Client: Which surface does our nanobody cover on its target, a metal-binding protein from Alphaproteobacteria? The sequence may be only one domain of it.
Target: MSAPEPAAVELLVCTTCKRRQPADPDAPRPGSLLHDAVRAHGLPEGVRLVPVECLSACSSGCTVALRGPGRWTYVYGNLDETTGAPIIAEGARAYRDAPDGLVPWRQRPEHFRKNCIARIPPMEALK
Starting nanobody: EVQLVESGGGLVQAGGSLRLSCVASGIDIRHYALAWYRQPPGNERDWVATILLDLEYYADSVKGRFTVSRDNAKNTLYLQMNSLEPEDTATYYCWDYRNNIWGQGTLVTVSS

Folding the sequences together gives this model.
């Protein structure tokens, strides 16, 4: 149908987040479950799901990041596999629609407003 | 307050079947990641199975023999155990990923 832009936005999901899960190398971790739940839920067009092994995992629940060329990178914590996918999809849509990655505060999901861990400028300096 | 209560354990012969139940209160299990763990006598707890939404995960030692499921109307998690072996003898626990809450466990003994 439409010709979407190349995937200019990535959603990174930390798959190694374990919270207080009992140690068991075979058990799926909360971060891996979140990744799978996000994939099953679906992301907006133009957003690519990227599993990563570590983002500063485990201190505050599951962690995700949104990044793209020329955009500020945002890192969000305290997500969980139970409720995270629709929140993440909503936030990713708003982020994709912001060319510089700076989503107006009122357009951010409540969880993202309260649980931003870091905001990182794009590699190219902005004036 | 989240509470999990297991039941359905007992003595069963090798090759037999048993269904465990875990009744939850304080959460709506439709959207929660829940797991079964087991603790063989004198050993640490081992992961058995996890369910989240339509996603099911199983330890290699139980694949094809055990099935995790839930009944949302009864707010209950199930573990159907088939082709039981003596090595399956353990106390079985359900666990809530989000709240880190365990039930008190139900003992399964598999004899020959």
């Amino acid at each position: 149908m439409s010709a979407p832009e190349p995937a200019a936005v990535e959603l990174l999901v930390c798959t190694t987040c374990k919270r207080r899960q009992p140690a068991d190398p075979d058990a799926p971790r909360p971060g891996s479950l979140l990744h799978d739940a996000v994939r099953a839920h679906g992301l907006p067009e133009g957003v690519r799901l990227v599993p990563v092994e570590c983002l500063s995992a485990c201190s505050s629940g599951c962690t995700v990041a949104l990044r793209g060329p020329g955009r500020w990178t945002y890192v969000y914590g305290n997500l969980d596999e139970t409720t995270g996918a629709p929140i993440i999809a909503e936030g990713a849509r708003a982020y994709r629609d912001a060319p510089d990655g700076l989503v107006p505060w009122r357009q951010r999901p409540e969880h993202f407003r309260k649980n931003c861990i870091a905001r990182i400028p794009p590699m190219e300096a902005l004036k | 307050e989240v509470q999990l209560v297991e039941s359905g354990g007992g003595l069963v012969q090798a090759g037999g079947s048993l269904r465990l139940s875990c009744v939850a209160s304080g959460i709506d299990i439709r959207h929660y990641a829940l797991a079964w763990y087991r603790q063989p006598p004198g050993n640490e707890r081992d992961w058995v199975a996890t369910i989240l939404l339509d996603l099911e995960y199983y330890a290699d030692s139980v694949k094809g023999r055990f099935t995790v499921s839930r009944d949302n109307a009864k707010n209950t998690l199930y573990l159907q155990m088939n082709s039981l072996e003596p090595e399956d003898t353990a106390t079985y626990y359900c666990w809530d990923y989000r709240n880190n809450i365990w039930g008190q466990g139900t003992l399964v003994t598999v004899s020959s």

Consultant: Mostly two loop stretches, residues 19 to 28 and 80 to 82, plus neighbouring helix residues P30, L33, D36, A37 and T83. It is a mixed surface. P22, P28, P30 and L33 offer nonpolar footing, D24, D26, D36, D80 and E81 carry negative charge, and R19 and R20 are positive. The binder meets it with all three CDRs and some framework, including W47, which lies along D24, D26, A27 and P28. Binder numbers simply count along the chain. Every structure and binding verdict here is computed, not measured.

Client: The first mutant is L53P+Y57F+Y97F+N100D. In CDR2, L53 grazes the target's A37, while Y57 lies on P28 and L33 and hydrogen-bonds to D36. In CDR3, Y97 rests on P30 and L33, hydrogen-bonds to Q21 and the backbone of P28, and uses its own backbone to bond R19. N100 sits against R20. Should I prioritize it when choosing which binders to make?

Consultant: No, deprioritize it; predicted binding falls steeply, and the starting design remains the current lead. The model can't place this mutant reliably, so there are no new contacts to read. Phenylalanine keeps tyrosine's ring but not its hydroxyl, so lost hydrogen bonds at 57 and 97 may contribute. With four mutations together, none can be blamed alone.

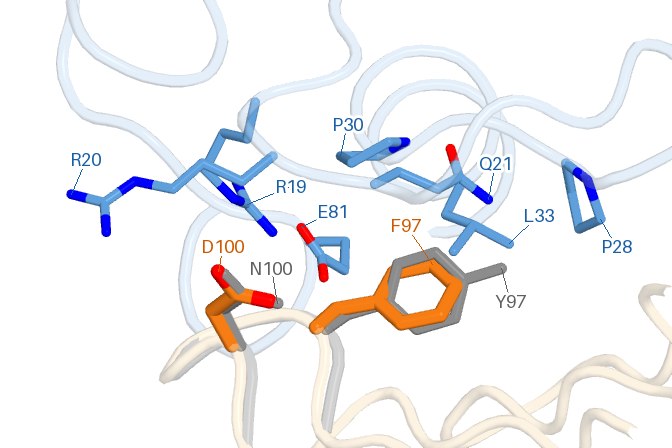
Y97F and N100D laid onto the earlier design's pose, near R19, R20, Q21, P28, P30, L33 and E81, with old side chains gray, new ones orange and target residues blue. Each close-up shows one of several predicted models, with close polar atoms joined by dashes; some don't hold up in repeat predictions, and the text doesn't count them.

Client: Next is H31N+Y32F, both in CDR1. H31 has slight contact with T82, and Y32 rests fully on it. Does this variant represent an improvement in binding to the target?

Consultant: Yes, a predicted improvement, so N31 and F32 enter the current lead. The backbone of N31 now hydrogen-bonds to T82, while F32 only brushes that residue and Y97 loses its backbone bond to R19. The new bond may help, but it doesn't come from the asparagine side chain, and the contacts don't fully explain the gain.

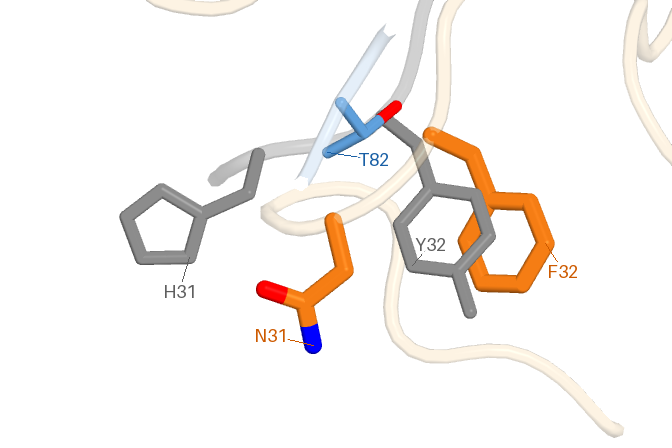
H31N and Y32F beside T82.

Client: Now L55K+W95I. L55, in CDR2, lies against D36; W95, in CDR3, covers Q21 and P22. Should this mutant be considered a downgrade from the current lead?

Consultant: Yes, a downgrade, and a large one by the predictions; the lead is unchanged. The binder is modelled in a different pose, where K55 has no lasting contact and I95 sits on A40. Isoleucine lacks tryptophan's broad aromatic surface, which may be why the footing on Q21 and P22 is lost. Lysine's charge might have suited D36, but the two don't meet.

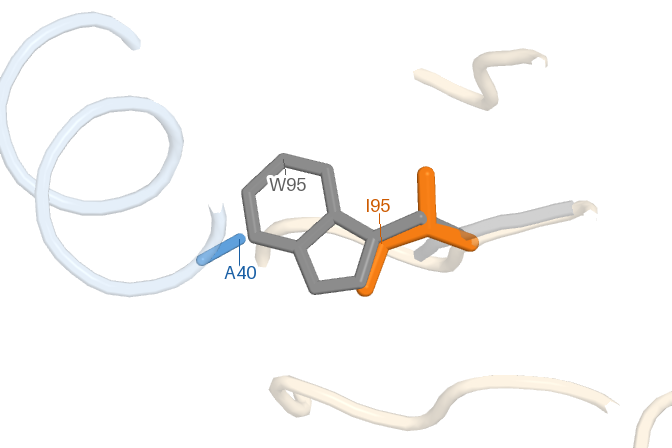
W95I near A40, with the old binder laid onto the new pose.

Client: What about L52Q+Y57N, both in CDR2? L52 rests on L33, E81 and T82, and Y57 has the contacts with P28, L33 and D36 described earlier. Should I prioritize this one?

Consultant: No, put it low on the list; binding is predicted to drop sharply, and the lead holds. No dependable pose emerges. Both mutations put a polar amide where a larger nonpolar surface met L33, a plausible source of the loss, though the pair can't be separated.

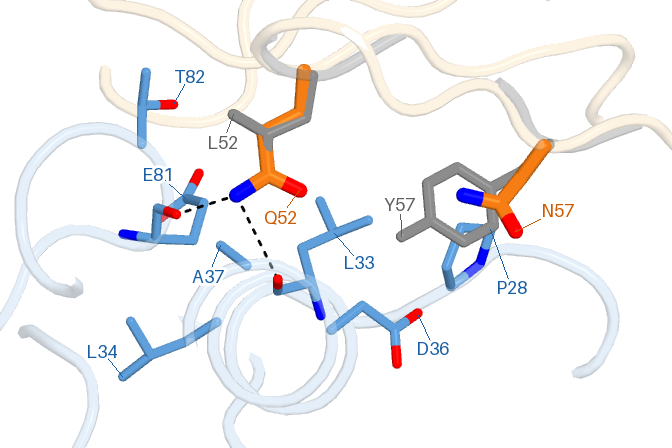
L52Q and Y57N near P28, L33, L34, D36, A37, E81 and T82.

Client: And L53Q+L55D? L53 makes light contact with A37 and T82, and L55 lies against D36. Is it an improvement?

Consultant: No, a marked regression in the predictions, so neither mutation is kept. The modelled interface can't be trusted in detail. Aspartate at 55 would bring a negative charge up to the negative D36, and repulsion is a reasonable suspect.

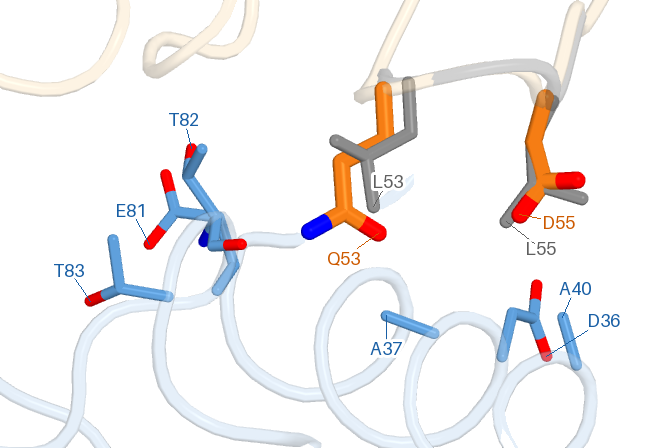
L55D and L53Q laid onto the earlier design's pose, near D36, A37, A40, E81, T82 and T83.

Client: Then L53R+R98Y. L53 is the same lightly placed leucine; R98, in CDR3, rests on D80 and forms a salt bridge with it. Is this mutant a downgrade?

Consultant: Yes, a severe one as predicted, and the current lead stays. The model finds no reliable placement. Tyrosine carries no positive charge, so it can't replace the salt bridge to D80. That probably hurts, though L53R may also matter.

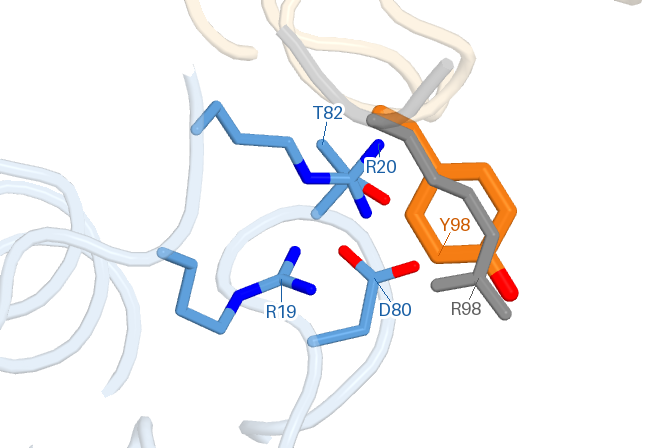
R98Y near R19, R20, D80 and T82.

Client: W95I returns, this time with N100Q. W95 covers Q21 and P22, and N100 sits against R20. Should I prioritize W95I+N100Q?

Consultant: No, deprioritize it; the predicted loss of binding is large, and the lead carries on as before. Again the pose is too uncertain to interpret. Glutamine keeps asparagine's amide, so the smaller, non-aromatic residue at 95 looks the likelier problem, but that isn't isolated.

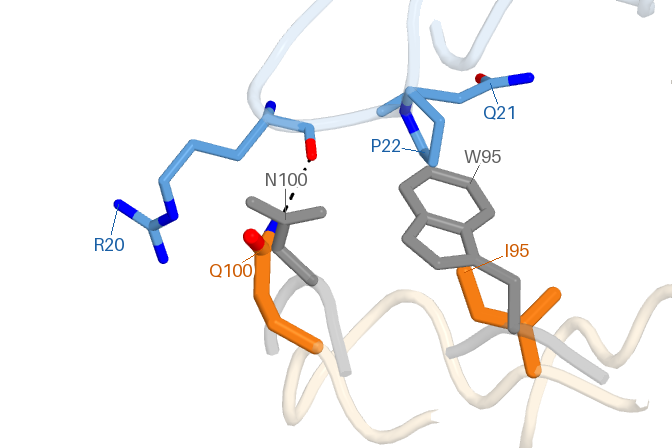
W95I and N100Q near R20, Q21 and P22.

Client: Next, L55N+Y97W. L55 lies against D36. Y97 still rests on P30 and L33 and hydrogen-bonds to Q21 and the backbone of P28. Does this improve binding?

Consultant: No, it is computed to be far worse, and both mutations are dropped. The complex isn't modelled with confidence. Tryptophan is bulkier than tyrosine and has no hydroxyl, so it may not fit or bond in the same way.

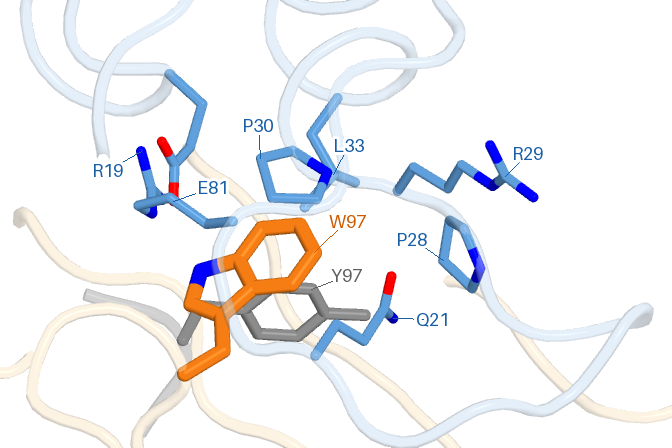
Y97W laid onto the earlier design's pose, near R19, Q21, P28, R29, P30, L33 and E81.

Client: Now a four-part mutant, N31Y+F32Y+T50F+W95F. N31 bonds T82 through its backbone, F32 brushes T82, T50 in CDR2 rests on P28 and L33, and W95 covers Q21 and P22. Is it a downgrade?

Consultant: Yes, the predictions put it far below the current lead, which is retained. No trustworthy pose survives. Phenylalanine is much larger than threonine, so crowding at 50 is possible, but four mutations leave the cause open.

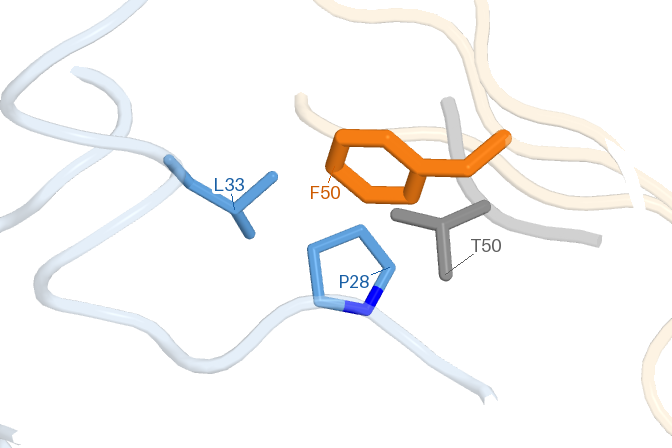
T50F near P28 and L33.

Client: And N31G+T50I+Y57W+R98L? It alters the N31 backbone bond to T82, T50's contact with P28 and L33, Y57's contacts there and with D36, and R98's salt bridge to D80. Should I prioritize it?

Consultant: No, leave it aside; expected binding falls heavily and the lead is untouched. The model doesn't settle on an interface. Leucine at 98 has no charge to offer D80, one likely weakness among four mutations.

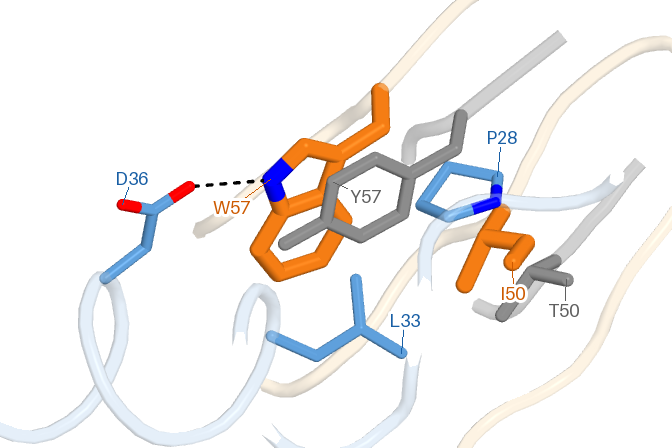
Y57W and T50I near P28, L33 and D36.

Client: Then T50I+Y57K+W95S+N100Q. T50 and Y57 share P28 and L33, with Y57 also bonded to D36; W95 covers Q21 and P22, and N100 meets R20. Is this an improvement?

Consultant: No, a large predicted regression, and none of it carries forward. The pose is unreliable once more. Serine is small and polar, so it can't supply the surface W95 laid over Q21 and P22, which may be part of the loss.

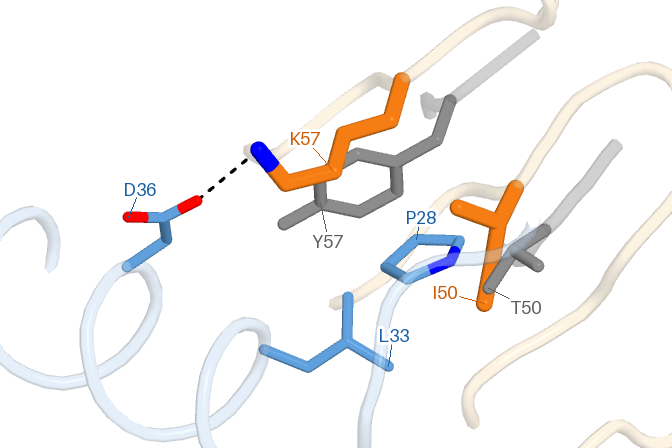
Y57K and T50I near P28, L33 and D36.

Client: What of L55F+R98N? L55 lies against D36, and R98 holds D80 by contact and salt bridge. Is it a downgrade?

Consultant: Yes, a steep one in the computed ranking, and the lead survives. Here the contacts can be read. F55 reaches D36 and A40, L53 settles on A37, and N98 hydrogen-bonds to T82. But the salt bridge is gone, as are N31's backbone bond to T82, T50's contact with L33 and L52's with E81. Neutral asparagine can't match arginine's charge pairing with D80, a likely cost.

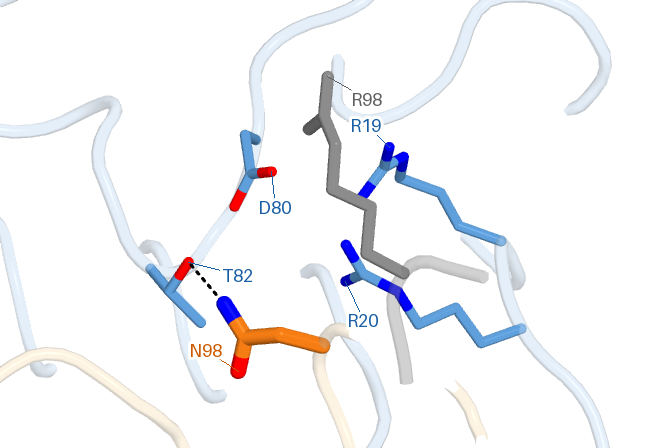
R98N near R19, R20, D80 and T82.

Client: Next is F32I+L53M+Y97H+N99D. F32 and L53 touch T82 lightly, L53 also grazing A37. Y97 has its bonds to Q21 and P28 and its footing on P30 and L33, and N99 in CDR3 brushes R20. Should I prioritize it?

Consultant: No, deprioritize it; binding is predicted to fall, though less drastically than in the mutants before it that lost ground. The lead stays. I32 rests on T82 and M53 on A37 and A40, but D99 finds no stable partner, and N31's backbone bond and T50's contacts with P28 and L33 disappear. H97 bonds E81 instead of keeping tyrosine's partners. Its smaller ring and missing hydroxyl may explain part of the drop.

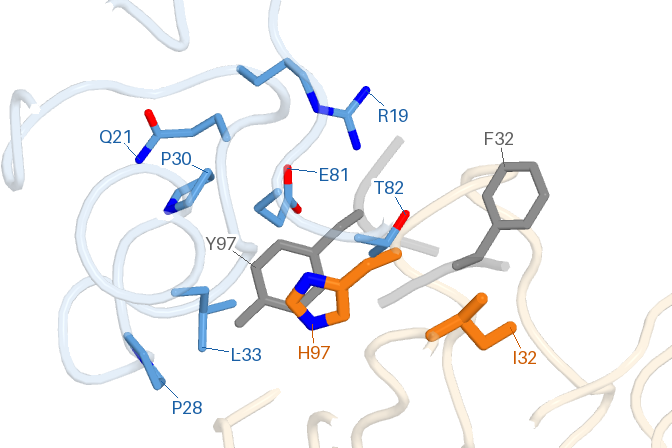
Y97H and F32I near R19, Q21, P28, P30, L33, E81 and T82.

Client: I29V+F32H is next, both in CDR1. I29 has no steady contact with the target, and F32 touches T82 lightly. Does it represent an improvement?

Consultant: Yes, an improvement by prediction, so V29 and H32 join the current lead. V29 still touches nothing consistently, and H32 keeps only a light touch on T82. Y97 regains its backbone bond to R19, while N31 loses its own to T82. That exchange doesn't clearly account for the gain.

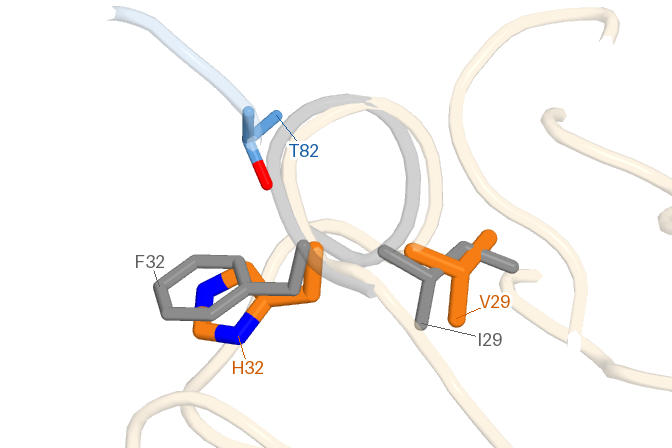
F32H and I29V near T82.

Client: Now Y57T+Y97D. Y57 covers P28 and L33 and bonds D36. Y97 covers P30 and L33 and bonds Q21, the backbone of P28 and, through its own backbone, R19. Is it a downgrade?

Consultant: Yes, a major one according to the predictions, and the lead remains in place. No firm pose is found. Both mutations remove an aromatic ring from beside L33, so lost nonpolar contact is a fair inference.

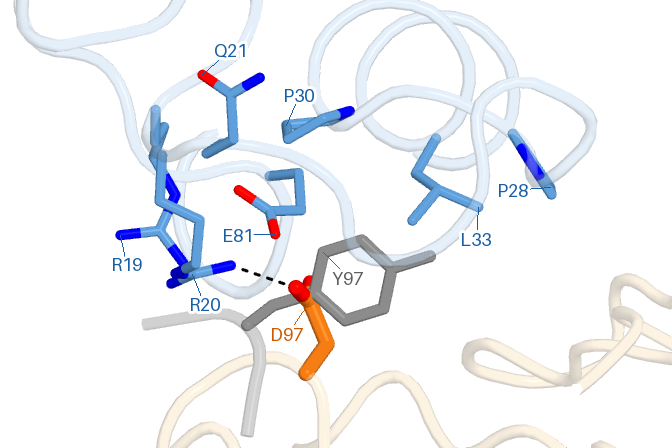
Y97D near R19, R20, Q21, P28, P30, L33 and E81.

Client: Then D28R+R30E+L52I+N99T. D28 and R30, in CDR1, have no steady target contact. L52 rests on L33, E81 and T82, and N99 grazes R20. Should I prioritize this mutant?

Consultant: Yes, prioritize it; predicted binding rises, and all four mutations enter the current lead. R28 remains clear of the target, E30 touches T82 lightly, and T99 still grazes R20. I52 keeps all of L52's contacts, as a similarly sized nonpolar residue might, and L53 now rests on T82. Little here explains the gain, and no single mutation earns it.

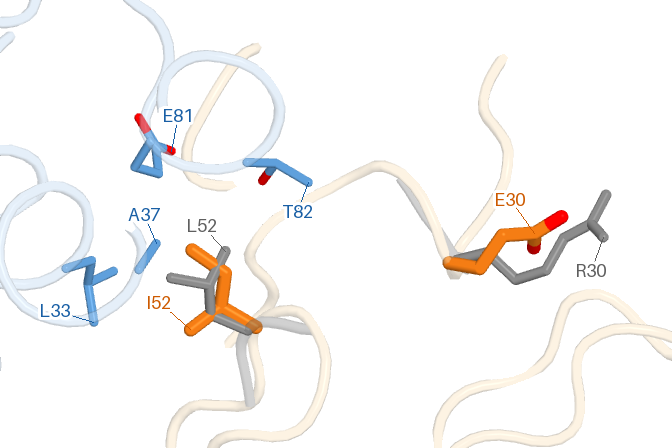
L52I and R30E near L33, A37, E81 and T82.

Client: What about W95H+R98K? W95 covers Q21 and P22, and R98 forms the salt bridge with D80. Is this an improvement?

Consultant: No, a clear predicted regression, though not among the steepest, and the lead is kept. K98 preserves the salt bridge, as its positive charge allows. H95 merely skims R20, and contacts from A33 to E81, L53 to T82 and Y97's backbone to R19 are lost. Histidine's smaller ring may be too little to cover Q21 and P22.

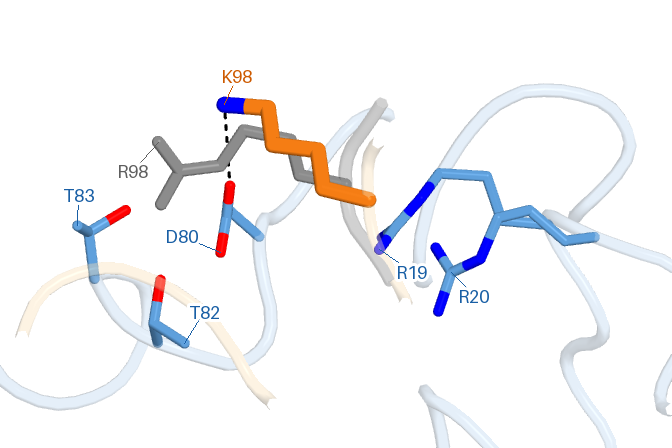
R98K near R19, R20, D80, T82 and T83.

Client: And A33Q+L53Y+R98K+N100P? A33, in CDR1, rests on E81 and bonds T82 through its backbone. L53 rests on T82, R98 pairs with D80, and N100 sits on R20. Is it a downgrade?

Consultant: Yes, predicted to be far weaker, so the current lead is unaltered. The model gives no usable pose. Glutamine and tyrosine are larger than the residues they replace, so crowding near E81 and T82 is possible, but unproven among four mutations.

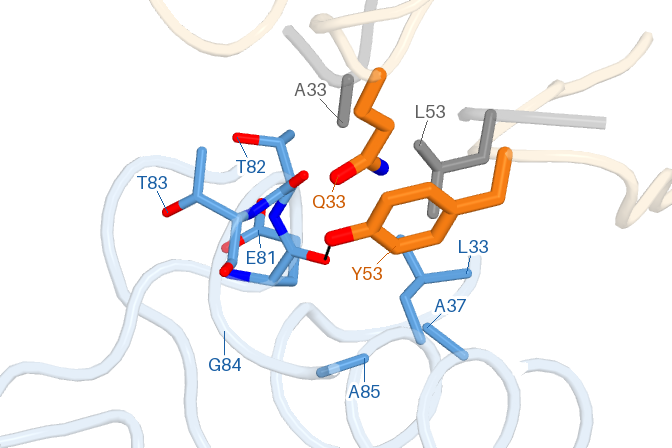
L53Y and A33Q near L33, A37, E81, T82, T83, G84 and A85.

Client: Next, Y57P+W95R. Y57 covers P28 and L33 and bonds D36; W95 covers Q21 and P22. Should I prioritize it?

Consultant: No, deprioritize it; binding is expected to collapse relative to the lead, which stands. The placement is again unreliable. Both aromatic rings go, and proline's side chain can't hydrogen-bond to D36, so lost contact is the simplest reading.

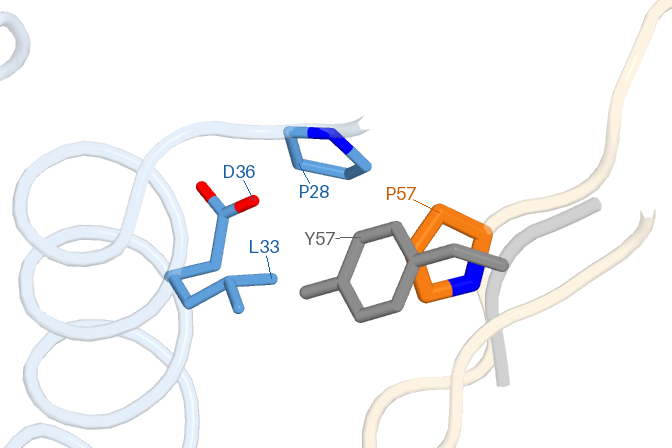
Y57P near P28, L33 and D36.

Client: Which design finishes on top, and how does it compare with the start?

Consultant: The mutant that added D28R+R30E+L52I+N99T, on top of N31, V29 and H32. It is predicted to bind far better than the starting design, with a confidently modelled interface.
Final nanobody: EVQLVESGGGLVQAGGSLRLSCVASGIRVENHALAWYRQPPGNERDWVATIILDLEYYADSVKGRFTVSRDNAKNTLYLQMNSLEPEDTATYYCWDYRTNIWGQGTLVTVSS

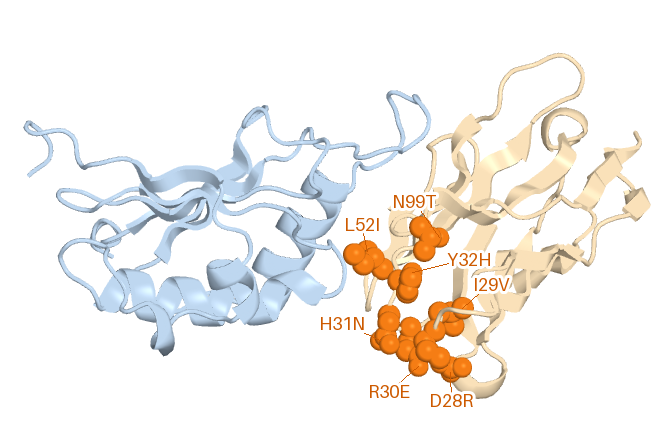
The whole final complex, target pale blue and binder pale orange, with side chains that differ from the start as orange spheres.

Client: So what does this target want from a binder?

Consultant: The predictions favor keeping the aromatic anchors. Y57 joins nonpolar contact with P28 and L33 to a hydrogen bond with D36, and Y97 does similar work at P30, L33, Q21 and P28. W95 needs breadth over Q21 and P22. Every replacement tried at these three positions came in a losing mutant, though always with other mutations, so the individual costs are uncertain.

Position 98 needs a positive charge for D80. Lysine keeps that bridge in one mutant, but no mutant carrying it wins, so arginine remains the safer choice. Position 52 suits a nonpolar side chain against L33: isoleucine is accepted, while glutamine appears in a loser. Keep leucine at 55, and avoid an acid there beside D36. Threonine at 50, leucine at 53 and asparagine at 100 are also best left alone, with the same doubt about combined mutations. W47, Y37 and W102 contribute framework contacts that were never tested.

The room for change lies mostly in CDR1, at 28 to 32, where the final side chains touch the target lightly or not at all. Those gains are real only within the predictions, and the contacts don't explain them well. They justify exploring the edge of the interface while leaving its aromatic and charged core intact.